Side-chain edits in a minibinder against protoporphyrinogen IX dehydrogenase

The target is protoporphyrinogen IX dehydrogenase [quinone] from Bacteroidota, or possibly one domain of it: MKKIAIIYASVDGQTLKISKRISAQLRSKDYVVDMTEITNCNYRLSDYELVVIGASIRYGKHAKKVNRFIIENQSFLKTIKTAFFSVNLVARKSNKNTFDSNPYVQKFIQNIGWKPTIIDVFAGKLDYDSYPFYDKMLIKIIMKITKGPTKTNGPLEYTDWNRVDDFIKRLEVLLVDSRTSILSYL

The starting binder has 68 residues in three helices: SYIYDENFNLLKSDYPDFSDQEIDETLDAFLEAIRENRGRSPEEMDELVDELAAAFLRYAAEYRAANQ

A model of the two together, with the target as the first chain:
């Protein structure tokens, strides 16, 4: 079976938006893609040739539900092709926008004991109109300290879609390599 | 909330020499200052944002100078 699972943990919708783009691009290449939020996942992972996990970083860490899912499935995840992407506002900065340069994704991989085949990090969005009063004021202070905007005209999307598309191309290469078997040469 | 977690990440990322507890205490101090000033005009709240950010930047510069 040539199926792909995309399993995401989204808080403000940006991880979901990135997941939808990955799904749409892979479906355009005739892959069967199942996509779900991680707490709703009832997939039999053995049915998939690739599992993609997407999560945002919270308090320097990914959510406990993400860690639990990976740990509970770790023996199986090690036997298949996997990808992971992390979403956070820290990655809006050019010196922290890659796996090698983002300390939170580096710590996550170091601590979880699982090494995805492909790993990346993407910037999220800033949407002041969506925040409760105290949250809005707090992030304005932090943005001022970190030289970000304290006022915007609607949502400000920091996501670099070219880097998302590059990540998708890496997934496609991985899937093509898995499809080149001895049977294809016979 | 996820916004508090993002603020921790942003501040810790630029100030990794501060402990996690120092970052939390800073964020709590900012929240208390916002609470004490609730109900002020939008312009007055913008001034508070600028004042709190500047105070932190001065403190951080002095902290780093003292620890070199």
């Amino acid at each position: 079976m040539k199926k792909i699972a995309i399993i995401y943990a989204s808080v403000d919708g940006q991880t979901l938006k990135i997941s939808k783009r990955i799904s749409a691009q892979l479906r355009s290449k005739d892959y069967v893609v199942d996509m779900t939020e991680i707490t709703n996942c009832n997939y039999r992972l053995s049915d998939y040739e690739l599992v993609v996990i997407g999560a945002s970083i919270r308090y320097g860490k990914h959510a406990k539900k993400v860690n639990r899912f990976i740990i509970e499935n770790q023996s199986f995840l090690k036997t298949i092709k996997t990808a992971f992407f992390s979403v956070n506002l820290v990655a809006r900065k050019s010196n922290k926008n890659t796996f090698d340069s983002n300390p939170y994704v580096q710590k996550f991989i170091q601590n979880i004991g699982w090494k995805p085949t492909i790993i990346d990090v993407f910037a999220g969005k800033l949407d002041y109109d969506s925040y409760p009063f105290y949250d809005k004021m707090l992030i304005k202070i932090i943005m001022k300290i970190t030289k970000g905007p304290t006022k915007t005209n609607g949502p400000l999307e920091y996501t670099d879609w070219n880097r998302v598309d590059d990540f998708i191309k890496r997934l496609e290469v991985l899937l093509v390599d898995s499809r080149t078997s001895i049977l294809s040469y016979l | 909330s996820y916004i508090y977690d993002e603020n921790f990440n942003l501040l810790k990322s630029d100030y990794p020499d501060f402990s996690d507890q120092e970052i939390d205490e800073t964020l709590d101090a900012f929240l208390e200052a916002i609470r004490e000033n609730r109900g002020r005009s939008p312009e007055e709240m913008d001034e508070l944002v600028d004042e709190l950010a500047a105070a932190f930047l001065r403190y951080a510069a002095e902290y780093r100078a003292a620890n070199q």

The site includes a largely hydrophobic helical stretch of the target, with Leu138, Ile139, Ile141, Ile142 and Ile145, and a neighbouring region formed by Arg58, Tyr59, Leu89, Val90, Lys93, Lys96 and Tyr104. The binder's first helix reaches both, while its other helices lie mainly against the hydrophobic stretch. All structures and outcomes described here come from computation, not measurement. Each step edits the binder and is compared with the parent sequence, meaning the best design so far.

The first step, L27M with R35Y, leaves computed binding about the same. Leu27 rests against the target's Ile142, whereas methionine only grazes Leu138. Tyr35 lies against the target's Tyr134, which arginine hardly reached. A small loss may offset a small gain, or neither may matter much. The parent sequence is kept.

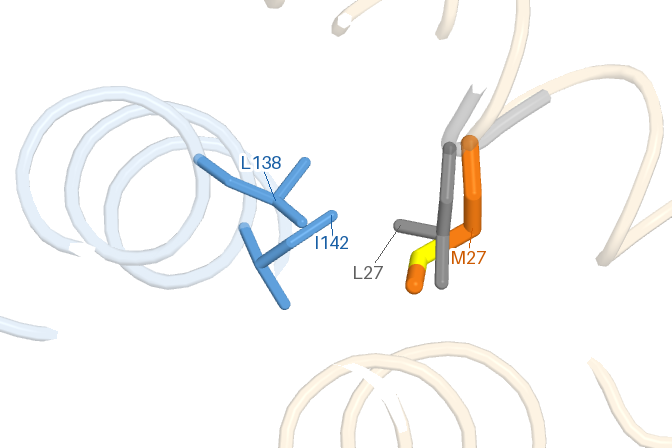
L27M near the target's Leu138 and Ile142, with the old side chain in gray, the new one in orange and target residues in blue. Here and below, any dashes link polar atoms that lie close in one sampled model; some don't hold up in repeat predictions, and the text doesn't count them.

With E6M and N9D, computed binding goes up. Methionine gives up the hydrogen bond from Glu6 to the target's Leu89 backbone, but keeps contact with that residue and reaches Ile139. Asp9 retains asparagine's contacts with the target's Tyr104, adds a hydrogen bond to the Tyr59 backbone and lies beside Arg58, where a negative charge should be welcome. Binder Asp14 also gains a salt bridge to the target's Lys96. Either edit could be responsible, and both enter the parent sequence.

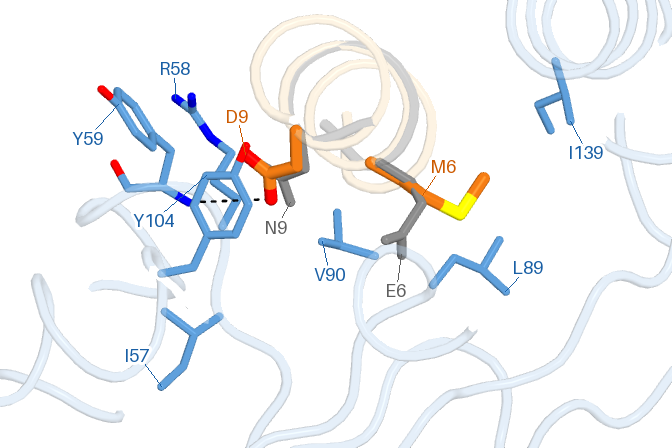
E6M and N9D with the target's Arg58, Tyr59, Leu89, Tyr104 and Ile139.

D5Q and L11F together make no appreciable difference to computed binding. Gln5 loses aspartate's salt bridge to the target's Arg58 but stays against it and touches Tyr59. Phe11 meets the target's Ile142 and Ile145 just as leucine does, which suggests room for a larger hydrophobic side chain but no obvious reward. Neither edit is retained.

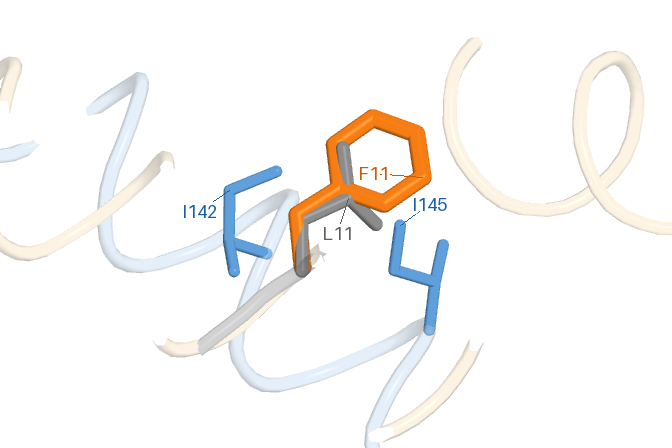
L11F beside the target's Ile142 and Ile145.

Computed binding goes down with Y2R and D14N. Tyr2 lies on the target's Val11, while arginine makes only glancing contact there and brings a positive charge near Arg58. Asn14 still touches the target's Thr146 but, being neutral, cannot keep the salt bridges to Lys93 and Lys96. Binder Ser13 also loses a hydrogen bond to Lys96. Both edits plausibly cost something, and the parent sequence stands.

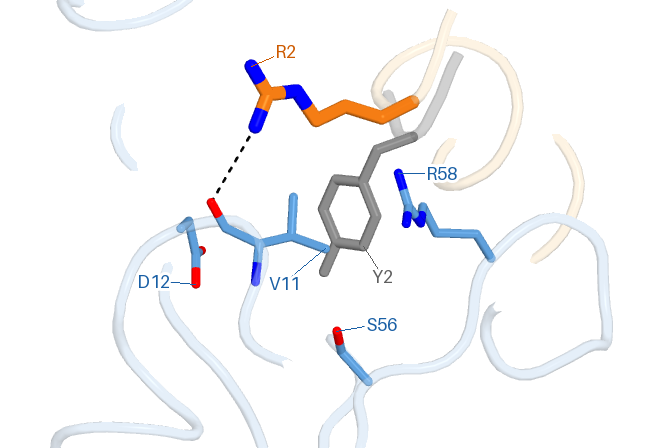
Y2R near the target's Val11, Asp12 and Arg58.

The next step combines N7V and L10V, and computed binding holds steady. Val7 touches the same target residues as asparagine, namely Leu138, Ile139 and Ile142, so a better hydrophobic match brings no evident benefit. The shorter Val10 keeps the target's Leu89 and Ile142 but no longer reaches Val90. Some shortening at position 10 thus appears tolerable, although the pair is not adopted.

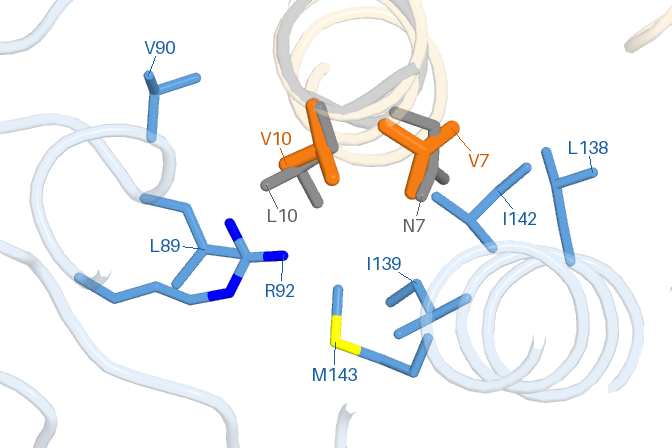
N7V and L10V among the target's Leu89, Val90, Leu138, Ile139 and Ile142.

I34L and M45I also leave computed binding essentially unchanged. Leu34 keeps isoleucine's contacts with the target's Tyr134, Met137 and Ile141 but loses Leu138, and Ile45 replaces methionine against Met137. This part of the surface seems to accept hydrophobic side chains of similar size without much regard to their branching. The parent sequence stays as it is.

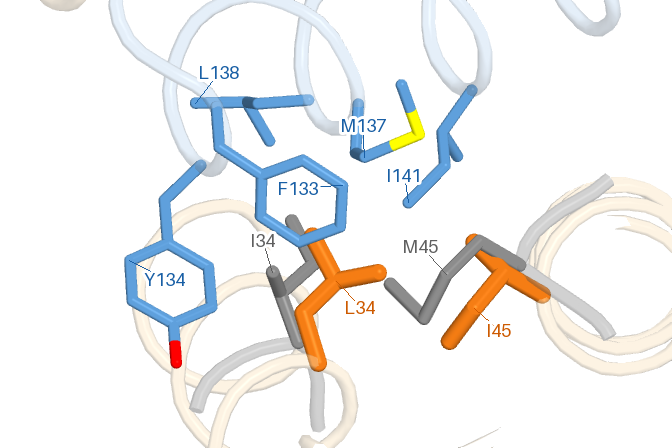
I34L and M45I against the target's Tyr134, Met137, Leu138 and Ile141.

After D5P and L11E, computed binding goes down, and the binder shifts on the target. Position 5 leaves its salt bridge with the target's Arg58 and ends up on Leu138, while position 11 moves from Ile142 and Ile145 to Pro103. Binder Tyr2 and Ile3 lose contacts as well. Proline lacks the amide hydrogen used in helical bonding, and glutamate is costly to bury among isoleucines, so either might displace the first helix. Both are discarded.

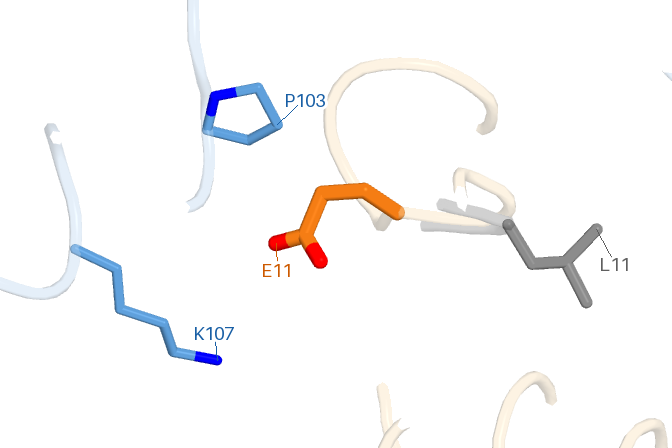
L11E with the target's Pro103 and Lys107, the old binder laid onto the new pose.

M6S paired with D20W sends computed binding down. Ser6 forms a hydrogen bond to the target's Arg58 but is too short to cover Leu89 and Ile139 as methionine does. Trp20 settles against the target's Tyr104, whereas Asp20 only brushed Tyr59. The lost packing at position 6 is a reasonable explanation, though the bulky tryptophan may contribute. The parent sequence is unchanged.

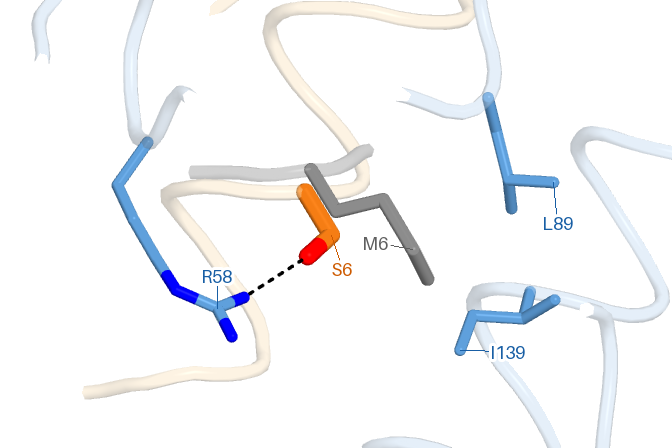
M6S with the target's Arg58, Leu89 and Ile139.

Computed binding also goes down with D5N and D14L, which are not kept. Asn5 loses the salt bridge to the target's Arg58 while gaining a bond between its backbone and that of Tyr59. Leu14 stays on the target's Thr146 but forfeits the salt bridges to Lys93 and Lys96, and binder Ser13 loses its hydrogen bonds to Lys96. Since a neutral glutamine was tolerated at position 5, and both steps that neutralize position 14 fare worse, suspicion falls mainly on the loss of Asp14.

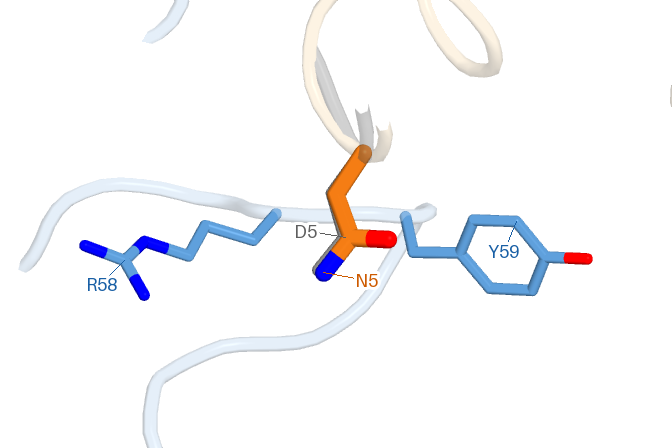
D5N beside the target's Arg58 and Tyr59.

When M6E is combined with F8H, computed binding goes up. The restored Glu6 gives up the target's Ile139, recovers its hydrogen bond to the Leu89 backbone and forms a salt bridge to Arg58. His8 lies against the target's Tyr59 as phenylalanine did, and binder Asp24 now hydrogen-bonds to that tyrosine. Asp14 loses its bridge to Lys96, so that pairing seems dispensable. Both edits join the parent sequence. The return of glutamate hints that the earlier gain owed more to Asp9 than to methionine, though no variant isolates it.

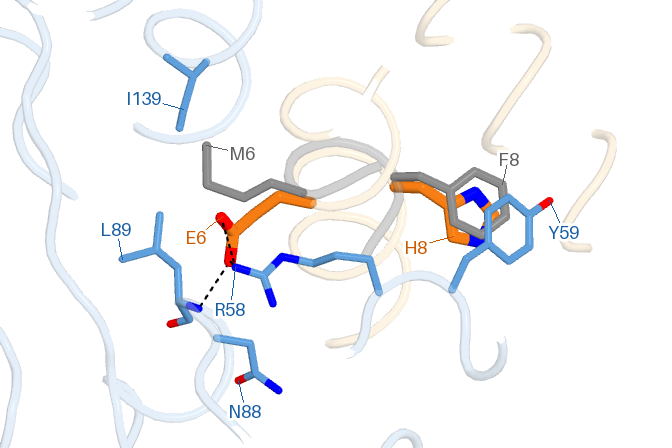
M6E and F8H with the target's Arg58, Tyr59, Asn88, Leu89 and Ile139.

E6W and L11T take computed binding down. Trp6 spreads over the target's Leu89, Tyr131 and Ile139 but sacrifices both the Arg58 salt bridge and the bond to the Leu89 backbone. The small, polar Thr11 scarcely reaches the target's Ile142 and Ile145, which leucine covers. The added aromatic surface apparently cannot make up for these losses, and the parent sequence is retained.

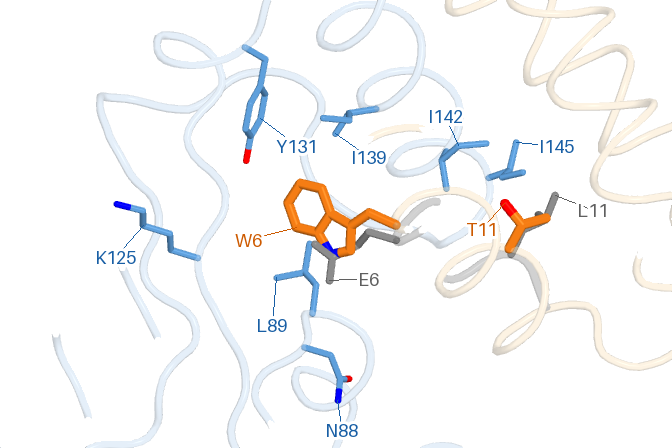
E6W and L11T with the target's Leu89, Tyr131, Ile139, Ile142 and Ile145.

With I3V and N7S, both of which shorten a side chain, computed binding goes up. Val3 keeps the target's Tyr131 and Asp135 and adds Ile139. Ser7 withdraws from the target's Ile139 and Ile142, touching only Leu138. Elsewhere, binder Tyr2 reaches the target's Asp12, Tyr4 meets Leu138, and the Asp5 backbone bonds to that of Tyr59. Smaller residues may let the first helix seat more closely, although the two effects cannot be separated. This design becomes the parent sequence.

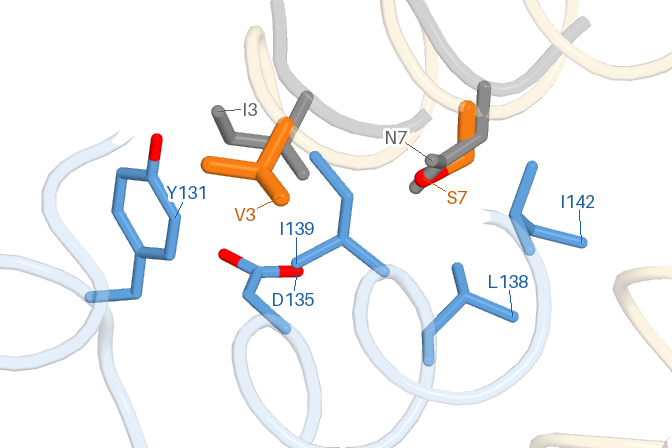
I3V and N7S against the target's Tyr131, Asp135, Leu138, Ile139 and Ile142.

Computed binding stays roughly level with Y4N and L27I. Asn4 keeps little of tyrosine's contact with the target's Leu138, and Ile27 holds Leu138 but loses Ile142. Binder Ile34 regains Leu138, perhaps compensating. Neither Tyr4 nor the exact shape of residue 27 appears critical, and the edits are not carried forward.

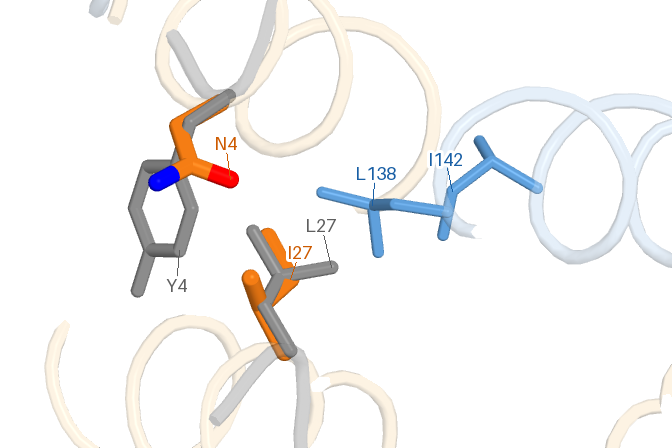
Y4N and L27I beside the target's Leu138 and Ile142.

L10Y and A53V drive computed binding sharply down. Leu10 sits among the target's Leu89, Val90, Ile139 and Ile142, while tyrosine loses Val90 and extends to Arg92 and Met143. Val53 adds the target's Ile141 and Ile145 to alanine's contact with Lys144. Despite this wider reach, binder residues 5, 6 and 9 lose hydrogen bonds to the target, and Glu6 comes close to the target's like-charged Asp12. The ring probably pushes the first helix out of place. The parent sequence remains.

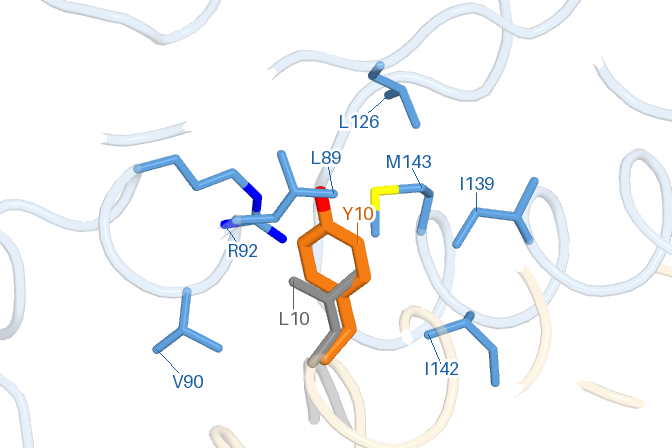
L10Y among the target's Leu89, Val90, Arg92, Ile139, Ile142 and Met143.

Computed binding likewise goes far down with L10F and L52F, and the pair is dropped. Phe52 touches the target's Ile141 as leucine does. Phe10 behaves like tyrosine, trading the target's Val90 for Arg92 and Met143, while binder Asp5 and Glu6 again lose hydrogen bonds and Glu6 approaches the target's Asp12. The same disturbance with a different partner edit points to the bulk of the ring at position 10, rather than the tyrosine hydroxyl, as the likely cause.

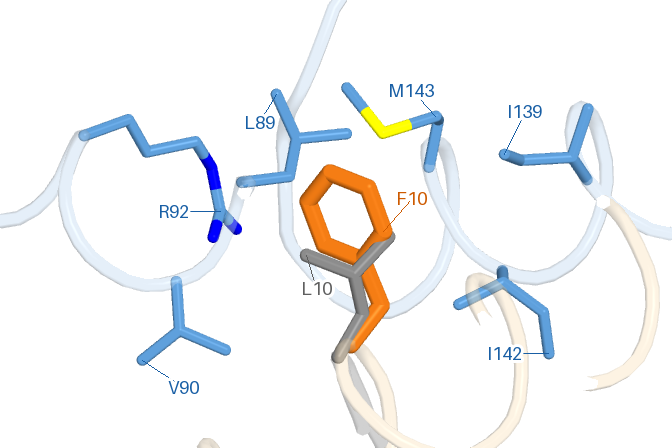
L10F among the target's Leu89, Val90, Arg92, Ile139, Ile142 and Met143.

The best design carries I3V, N7S, F8H and N9D, with position 6 back at its original glutamate. Its interface is predicted with confidence, and its computed binding is far above that of the starting binder.

Its sequence is: SYVYDESHDLLKSDYPDFSDQEIDETLDAFLEAIRENRGRSPEEMDELVDELAAAFLRYAAEYRAANQ

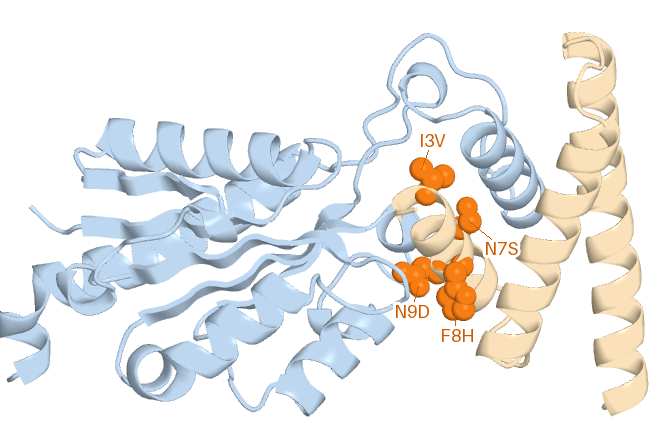
The final complex, with the target in pale blue, the binder in pale orange and the side chains that differ from the start as orange spheres.

Against this target, the predictions favor a closely seated first helix that combines hydrophobic packing with well-placed acidic residues. Binder position 10 suits an aliphatic side chain, leucine or valine, against the target's Leu89 and Ile142. Position 11 suits a substantial hydrophobic one, leucine or phenylalanine, against Ile142 and Ile145. The favored acids are Glu6, which engages the target's Arg58 and Leu89 backbone, Asp9, which bonds to the backbone of Tyr59 and Gly60, and Asp14, which pairs with Lys93. Small residues at positions 3 and 7 are favored as a pair, with Tyr2 against the target's Val11 and His8 against Tyr59.

On the other helices, binder positions 27, 34 and 45 accept conservative hydrophobic exchanges along the target's helical stretch, with no predicted gain. Binder Phe30, Val49 and Phe56 also cover that surface, and Asp46 and Asp50 pair with the target's Lys151 and Lys144, but these positions remain untested.

The predictions argue most strongly against an aromatic ring at binder position 10. More tentatively, since every edit came with a partner, they disfavor a polar or charged residue at 11, loss of the negative charge at 14, serine or tryptophan at 6, arginine at 2 and proline at 5. Touching more of the target appears to help little if it costs the first helix its hydrogen bonds and salt bridges.